Substitutions in an antibody Fv against a DUF3297 family protein

The target was a DUF3297 family protein from Burkholderiales: MSDTTRPPLPDHLSVDPRSPHFHREVCEHAIGIRFNGKERQDVEEYCVSEGWIKVPAGRTLDRKGRPLLIKLKGAVEAYYA

The starting Fv, numbered sequentially along each chain, was: VH: EVHLVESGGGLVQPGRSLRLSCAASGFTFENYNMHWVRQAPGKGLEWVSDIEAYNGGAGYADSVKGRFTVSRDNAKNSLYLQMNSLRGEDTAIYYCAKVPNGGIGMFKNTLDVWGQGTTVTVSS VL: DIQMTQSPILLSASVGDRVTITCRASQSVYNFLNWYQQRTNGSPRLLIYAASKLQSGVPSRFSGSGSGTDFTLTINSLQPDDEADYYCQQSDIYFPITFGAGTRLEIK

In silico complex, binder last:
Amino acid sequence: MSDTTRPPLPDHLSVDPRSPHFHREVCEHAIGIRFNGKERQDVEEYCVSEGWIKVPAGRTLDRKGRPLLIKLKGAVEAYYA
Amino acid sequence: EVHLVESGGGLVQPGRSLRLSCAASGFTFENYNMHWVRQAPGKGLEWVSDIEAYNGGAGYADSVKGRFTVSRDNAKNSLYLQMNSLRGEDTAIYYCAKVPNGGIGMFKNTLDVWGQGTTVTVSS
Amino acid sequence: DIQMTQSPILLSASVGDRVTITCRASQSVYNFLNWYQQRTNGSPRLLIYAASKLQSGVPSRFSGSGSGTDFTLTINSLQPDDEADYYCQQSDIYFPITFGAGTRLEIK
């Protein structure tokens, strides 16, 4: 399995399989995000055209023990790593 | 080349405290979520705690909440586990582990590199 | 929390055999399922991630399958070095990590 075709990165991507923006074939790859020119390693959702990312909200946890997400607006670049 | 080395284990009496360390090398430590996993003698793997790279958000297994505190020092490439009010059931080998990469967070609960472990024995 | 039920607890097989180990999640974890190997006196080693993806450096005789709640690790053509404990682990980012109880594989 040496010839793996990677689909184009979508404009809007979520790692949440319950989201309509989840794309399994994309999320199986290592994906890098630069936000306002700086690497981010905690992005769970992005939209390039609307210019935002969603990241965990500090130490606040949801009912499932995961950080609540906050939206940060800015310049977004997504790329396969 | 990625390397994780745990230390600080030992024999302690119930009710006492112990602090474990995990020294990291071969990757940009500050960009990676880190985990602690333990294994009681003859038993399986049990997740203990994690700490997020950027926001310092910490998670704990129910069995250790209120007694254990995970922390990191990015300047020293080190992960720590402060263990207070130790019980016999905390006796285990403690491993630190890293996630494979960042960006999109799909892999933040996948543990691709593990240390050799440090042994904690809690006995009267 | 998501409970992981792993079977069998103990598996005995010969070099060259094909074996399967199963893992069931108490609720859907989609394809967020990892498998680890731990040899005697060794640290855990990632074998399979995302249910079916082979980790770099892992021999191709290891494979994973399944999605949702039911998952399988398959080892084709057992080698002596495959004697180890095997653990499944759900990796859904919305839940704390949980492991199966483990499967001890003994080589005759």

All structures were computed, and every effect reflects a model's assessment of the interface rather than a measurement.

Design 1 combined heavy-chain Y54R, A58I and G103E with light-chain P96A. Heavy-chain Y54 had rested against target R40, Q41 and D42, and G103 had made a backbone hydrogen bond with target V43; the other two had no consistent contacts. The predicted effect was negative, so the starting Fv remained the template for further substitutions. No reliable pose emerged, possibly because glutamate crowded the close backbone approach that glycine allowed.

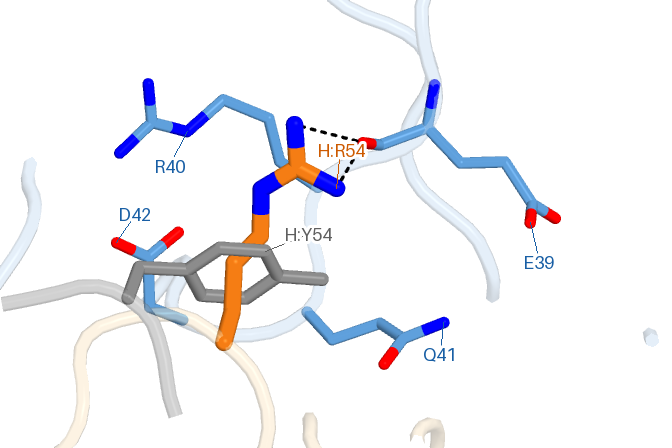
Heavy-chain Y54R near target E39, R40, Q41 and D42, with the old side chain gray, the new one orange and target residues blue. Here and below, any dashes link polar atoms that lie close in one sampled model; the discussion ignores those that don't recur across predictions.

Design 2 tried heavy-chain E52F and G56Q plus light-chain F32D and I93K. Heavy-chain E52 had grazed target P56, G56 had no regular partner, and light-chain F32 and I93 had touched target P17 and E44, respectively. Together they had a negative predicted effect. Placement became uncertain; charging two hydrophobic contact residues may have contributed.

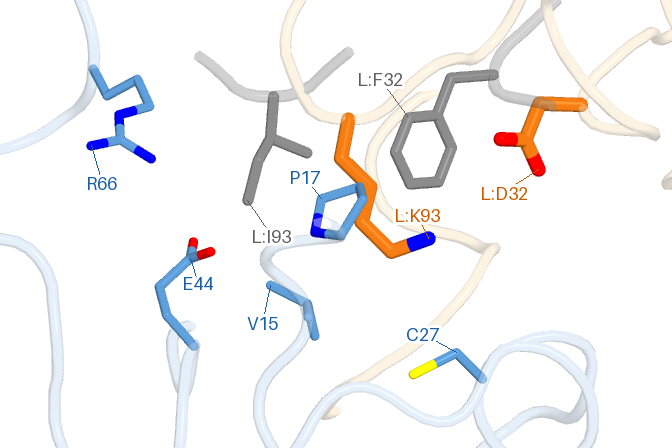
Light-chain I93K and F32D with target V15, P17, C27, E44 and R66.

Design 3 made one substitution, heavy-chain I104L, in CDR-H3. The isoleucine had nestled among target L13, V15, I31, I33, V43 and Y46, with a backbone hydrogen bond to I31. The predicted effect was positive, and this became the template. Leucine kept all those contacts, so the gain may reflect a better fit from moving the side-chain branch farther from the backbone.

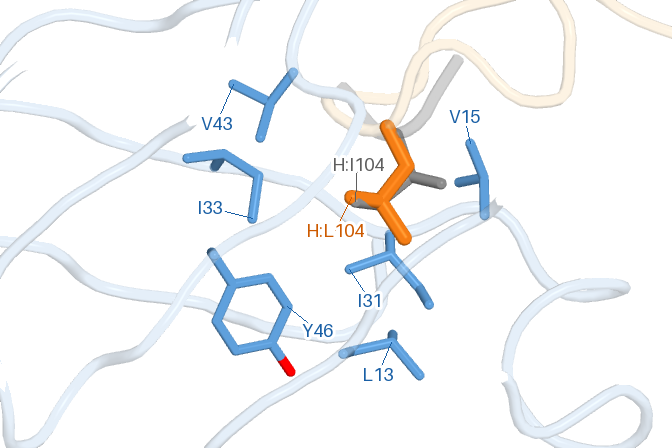
Heavy-chain I104L among target L13, V15, I31, I33, V43 and Y46.

Design 4 introduced heavy-chain D50W, G59S and L104V with light-chain K53N. Heavy-chain D50 had formed a salt bridge with target R59, G59 had brushed that arginine, and L104 had filled the hydrophobic pocket. Light-chain K53 had paired with target E28. The predicted effect was strongly negative. The model found no dependable pose, plausibly because two charge pairs vanished while the pocket residue shrank.

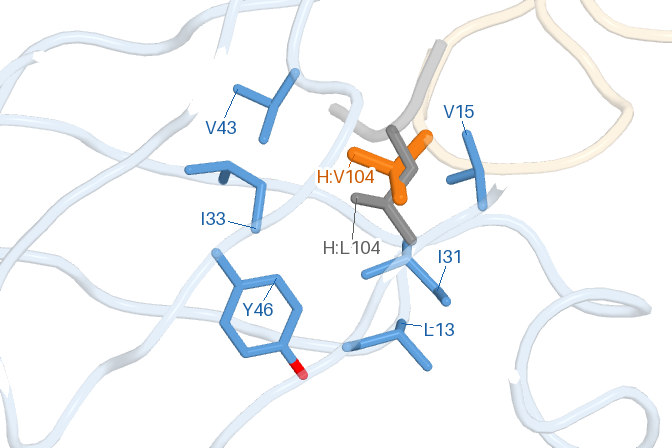
Heavy-chain L104V with target L13, V15, I31, I33, V43 and Y46.

Design 5 carried heavy-chain N31K, D50L, Y54E and G59R. N31 had skimmed target E39 and Q41, Y54 had covered target R40 through D42, and D50 and G59 had adjoined target R59. The prediction came out negative. In a shifted pose, heavy-chain K31 and E54 formed salt bridges with target E39 and K38, but heavy-chain positions 50 and 52 lost theirs with target R59. The new pairs apparently did not compensate.

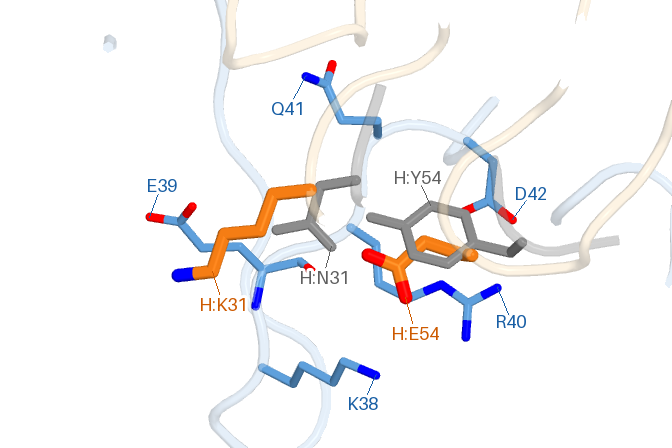
Heavy-chain Y54E and N31K beside target K38 through D42.

Design 6 joined heavy-chain N31L and F107Y to light-chain Y30I. The old residues had lain near target E39 and Q41, against H29 and against P17, respectively. The predicted effect was negative, and no trustworthy pose remained to show why.

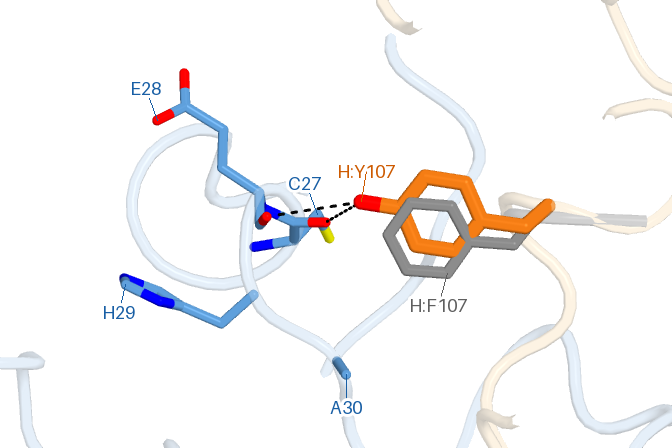
Heavy-chain F107Y near target C27, E28, H29 and A30.

Design 7 paired heavy-chain G105N and M106S. G105 had hydrogen-bonded to the target V43 backbone, and M106 had touched target V15 and C27. The predicted effect was neutral, leaving the template unchanged. Heavy-chain N105 kept the backbone bond and added a hydrogen bond to target E44, while S106 bonded to the target C27 backbone. These gains may have offset lost packing, including that of heavy-chain L104 on target I33.

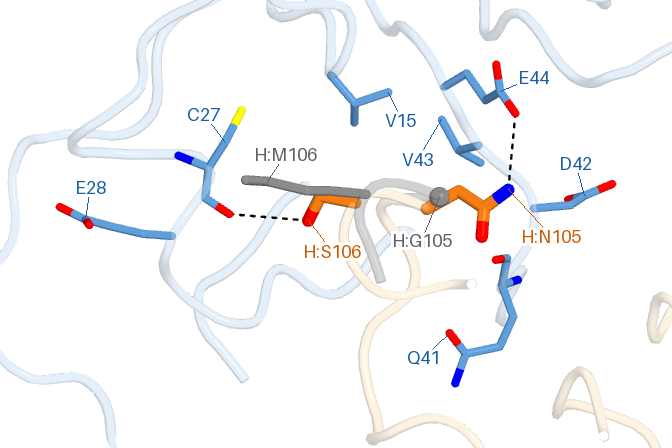
Heavy-chain G105N and M106S with target V15, C27, E28 and Q41 through E44.

Design 8 combined heavy-chain E52N, A53G and M106S with light-chain F95P. In the template, heavy-chain E52 had a salt bridge to target R59 and M106 lay against target V15 and C27; the others had no stable contacts. A negative predicted effect followed. The pose was unresolved, and the lost charge or altered loop shapes could have been responsible.

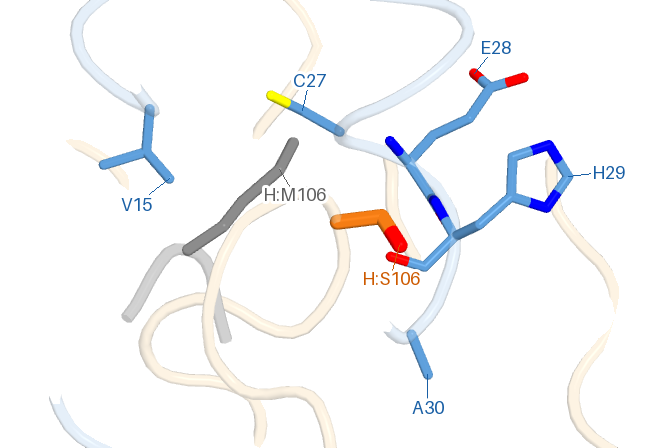
Heavy-chain M106S laid onto the earlier pose, with target V15 and C27 through A30.

Design 9 tested heavy-chain G102D alone, at a glycine whose backbone had bonded to target Q41. The predicted effect was negligible, and the template stayed. Aspartate hydrogen-bonded to the target I31 backbone while heavy-chain L104 lost its own bond there, suggesting an even trade.

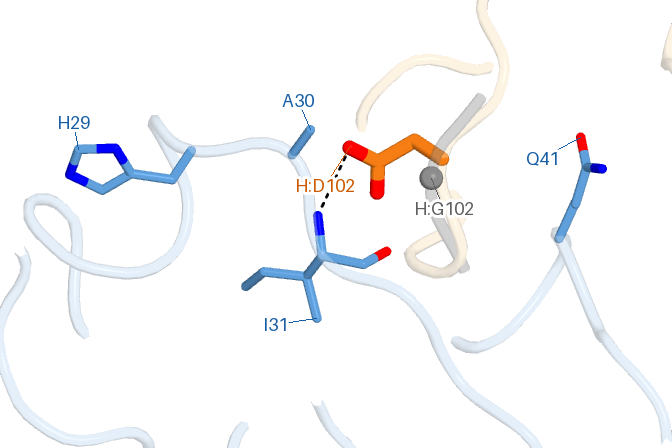
Heavy-chain G102D near target H29, A30, I31 and Q41.

Design 10 put heavy-chain E52R with M106S, replacing the partner of target R59 and the methionine on target V15 and C27. The predicted effect was large and negative. No convincing pose was found. An arginine facing target R59 may have been repelled in this setting, though neither substitution was tested alone.

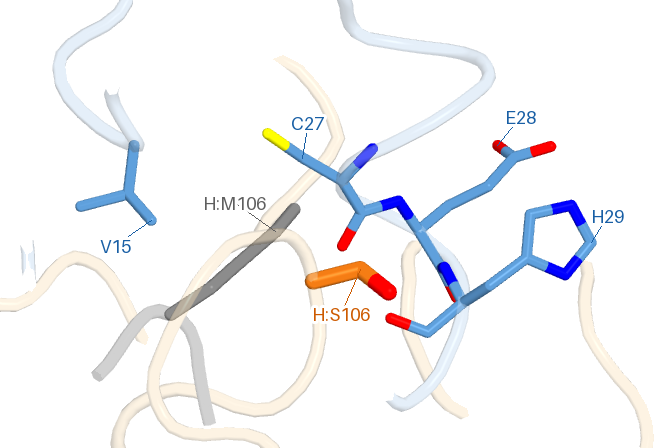
Heavy-chain M106S overlaid on the earlier pose, with target V15, C27, E28 and H29.

Design 11 used heavy-chain G57D, P100L and G103Y. G57 had made a backbone bond to target R59, P100 had grazed target Q41, and G103 had bonded to the backbones of target I31, D42 and V43. The prediction was strongly negative, with no settled pose. A tyrosine ring probably could not fit where glycine had approached so closely.

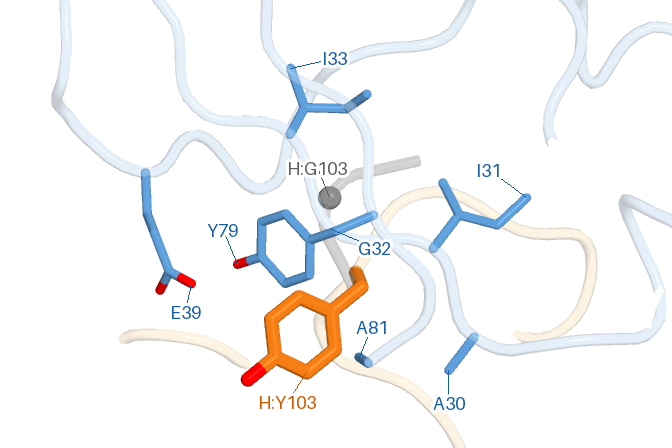
Heavy-chain G103Y with target A30, I31, G32, I33, E39, Y79 and A81.

Design 12 brought together heavy-chain F107R and light-chain A50I and Y94S. The phenylalanine had touched target H29, the alanine had skimmed target E28, and the tyrosine had spanned target D16, R66 and P67. Their combined predicted effect was negative. Light-chain I50 packed against target E28, but light-chain S94 lost steady contact and heavy-chain R107 only brushed target A30. Losing two aromatic surfaces likely outweighed the gain.

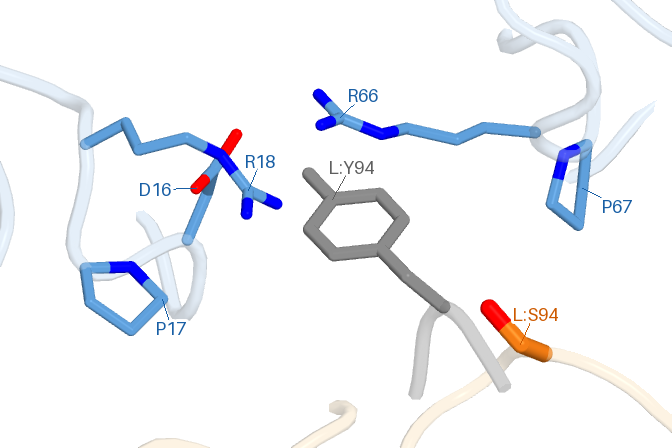
Light-chain Y94S with target D16, P17, R18, R66 and P67.

Design 13 comprised heavy-chain E30D, G102S and G105N plus light-chain Y30I. The glutamate had no regular partner, the glycines had made backbone bonds to target Q41 and V43, and the tyrosine had rested on target P17. The predicted effect was positive, and all four entered the template. Heavy-chain N105 packed against target D42 and E44 and hydrogen-bonded to E44, S102 made only light contacts, and light-chain I30 still covered target P17. The asparagine may have helped, but its contribution was not isolated.

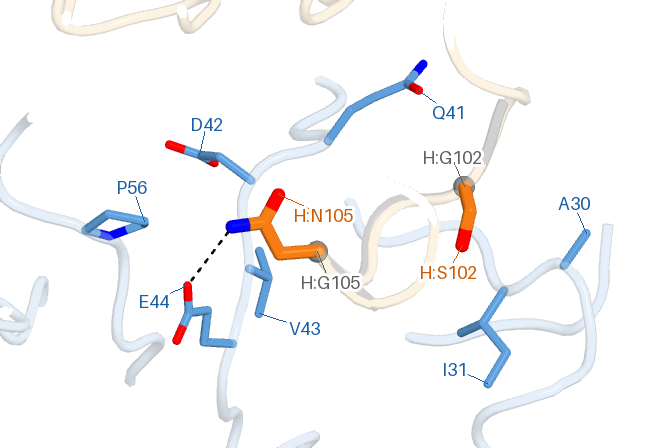
Heavy-chain G105N and G102S with target A30, I31, Q41 through E44 and P56.

Design 14 made heavy-chain Y32M, P100K and G103N. Y32 had leaned on target Q41, P100 had grazed it, and G103 had bonded to the target I31 and V43 backbones. Here the predicted effect was negative. Heavy-chain M32 and K100 had no consistent partners, and N103 touched target Q41 without the backbone bonds, again suggesting little room for a side chain there.

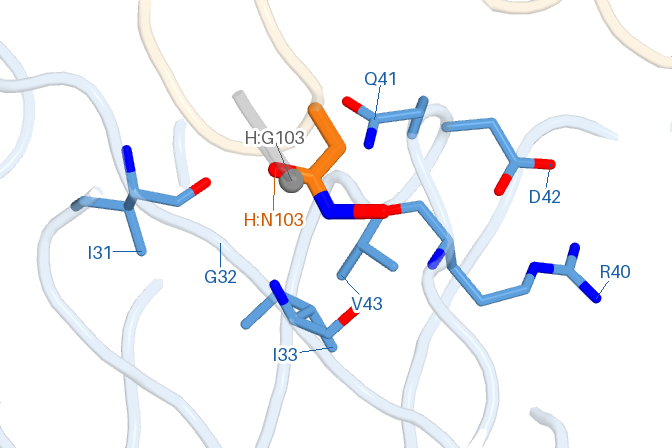
Heavy-chain G103N with target I31 through I33 and R40 through V43.

Design 15 combined heavy-chain M106S, at the contact with target V15 and C27, with light-chain I97P, which had no steady target contact. The prediction was positive, so both joined the template. Heavy-chain S106 kept target V15 and hydrogen-bonded to the C27 backbone, while light-chain P97 stayed off the target. Given serine's earlier results, any benefit probably depended on its surroundings, perhaps including a proline-stiffened CDR-L3.

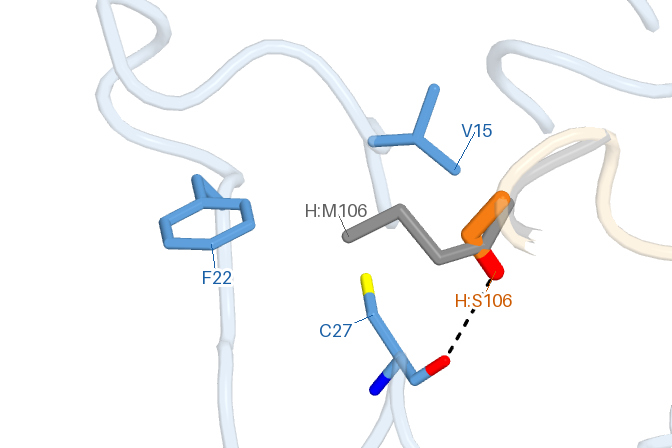
Heavy-chain M106S near target V15, F22 and C27.

Design 16 tried heavy-chain A53G and light-chain I30Y. The alanine had no regular contact, and the isoleucine had sat on target P17. The predicted effect was negative. Light-chain Y30 kept that contact, but heavy-chain Y54 lost its hold on target Q41, possibly because the neighboring glycine loosened CDR-H2.

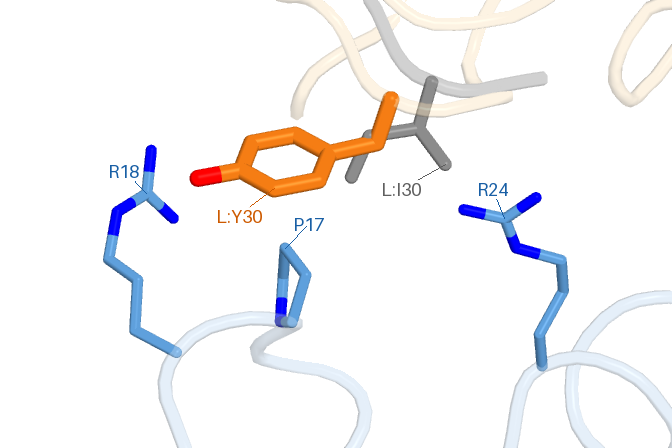
Light-chain I30Y with target P17, R18 and R24.

Design 17 repeated heavy-chain A53G and light-chain I30Y and added heavy-chain E52R, replacing the glutamate paired with target R59. This combination had a positive predicted effect and became the template. The pose shifted: heavy-chain R52 lay against target P56 and hydrogen-bonded to the G58 backbone, and light-chain Y30 reached target R18. Only arginine distinguished this from design 16, so it made the difference here. Unlike in design 10, the surrounding substitutions may have let it find new partners.

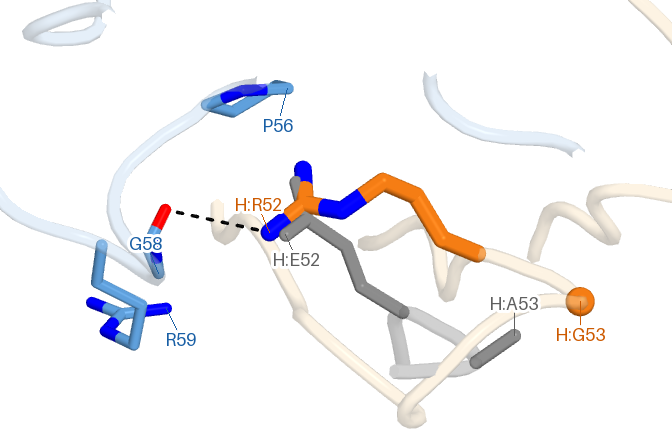
Heavy-chain E52R and A53G near target P56, G58 and R59.

Design 18 introduced heavy-chain S102N, L104D and F107M. S102 had skimmed target A30 and Q41, L104 had packed against target V15, I31, V43 and E44, and F107 had touched target E28. The predicted effect was strongly negative. No credible pose survived, most likely because aspartate put a charge into the hydrophobic pocket.

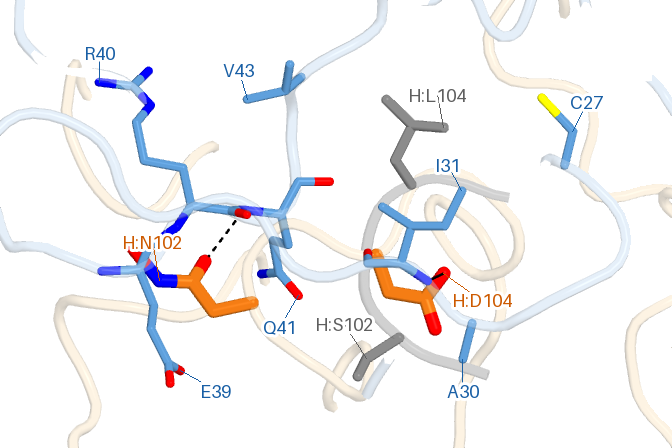
Heavy-chain L104D and S102N with target C27, A30, I31, E39, R40, Q41 and V43.

Design 17 was the best overall, with a confidently modelled interface and a large predicted gain over the start. It carried heavy-chain E30D, E52R, A53G, G102S, I104L, G105N and M106S plus light-chain I97P, with light-chain Y30 restored.

Its sequence was: VH: EVHLVESGGGLVQPGRSLRLSCAASGFTFDNYNMHWVRQAPGKGLEWVSDIRGYNGGAGYADSVKGRFTVSRDNAKNSLYLQMNSLRGEDTAIYYCAKVPNSGLNSFKNTLDVWGQGTTVTVSS VL: DIQMTQSPILLSASVGDRVTITCRASQSVYNFLNWYQQRTNGSPRLLIYAASKLQSGVPSRFSGSGSGTDFTLTINSLQPDDEADYYCQQSDIYFPPTFGAGTRLEIK

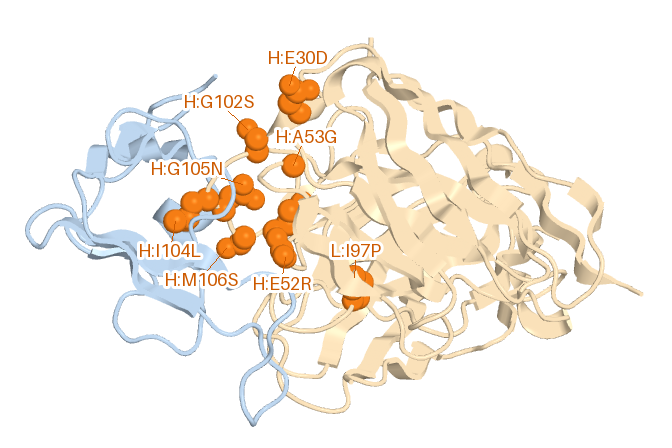
The final complex, with the target pale blue, the binder pale orange and side chains differing from the start as orange spheres.

For this target, the predictions favored leucine at heavy-chain 104, packed against target V15, I31 and V43, beside a glycine at 103 that allowed close backbone contact. Around that core they favored aromatic residues: heavy-chain Y54 on target R40 through D42, heavy-chain F107 near target E28, light-chain Y30 and F32 on target P17, and light-chain Y94 across target D16, R66 and P67. Light-chain K53 and D92 complemented the charges of target E28 and R18. Heavy-chain S106 and R52 offered hydrogen bonds to the target backbone, but were favored only in certain combinations.

The predictions argued against side chains at heavy-chain 103, smaller or charged residues at 104, and replacing the contacting aromatics with small or charged groups, although those warnings all came from designs with several substitutions.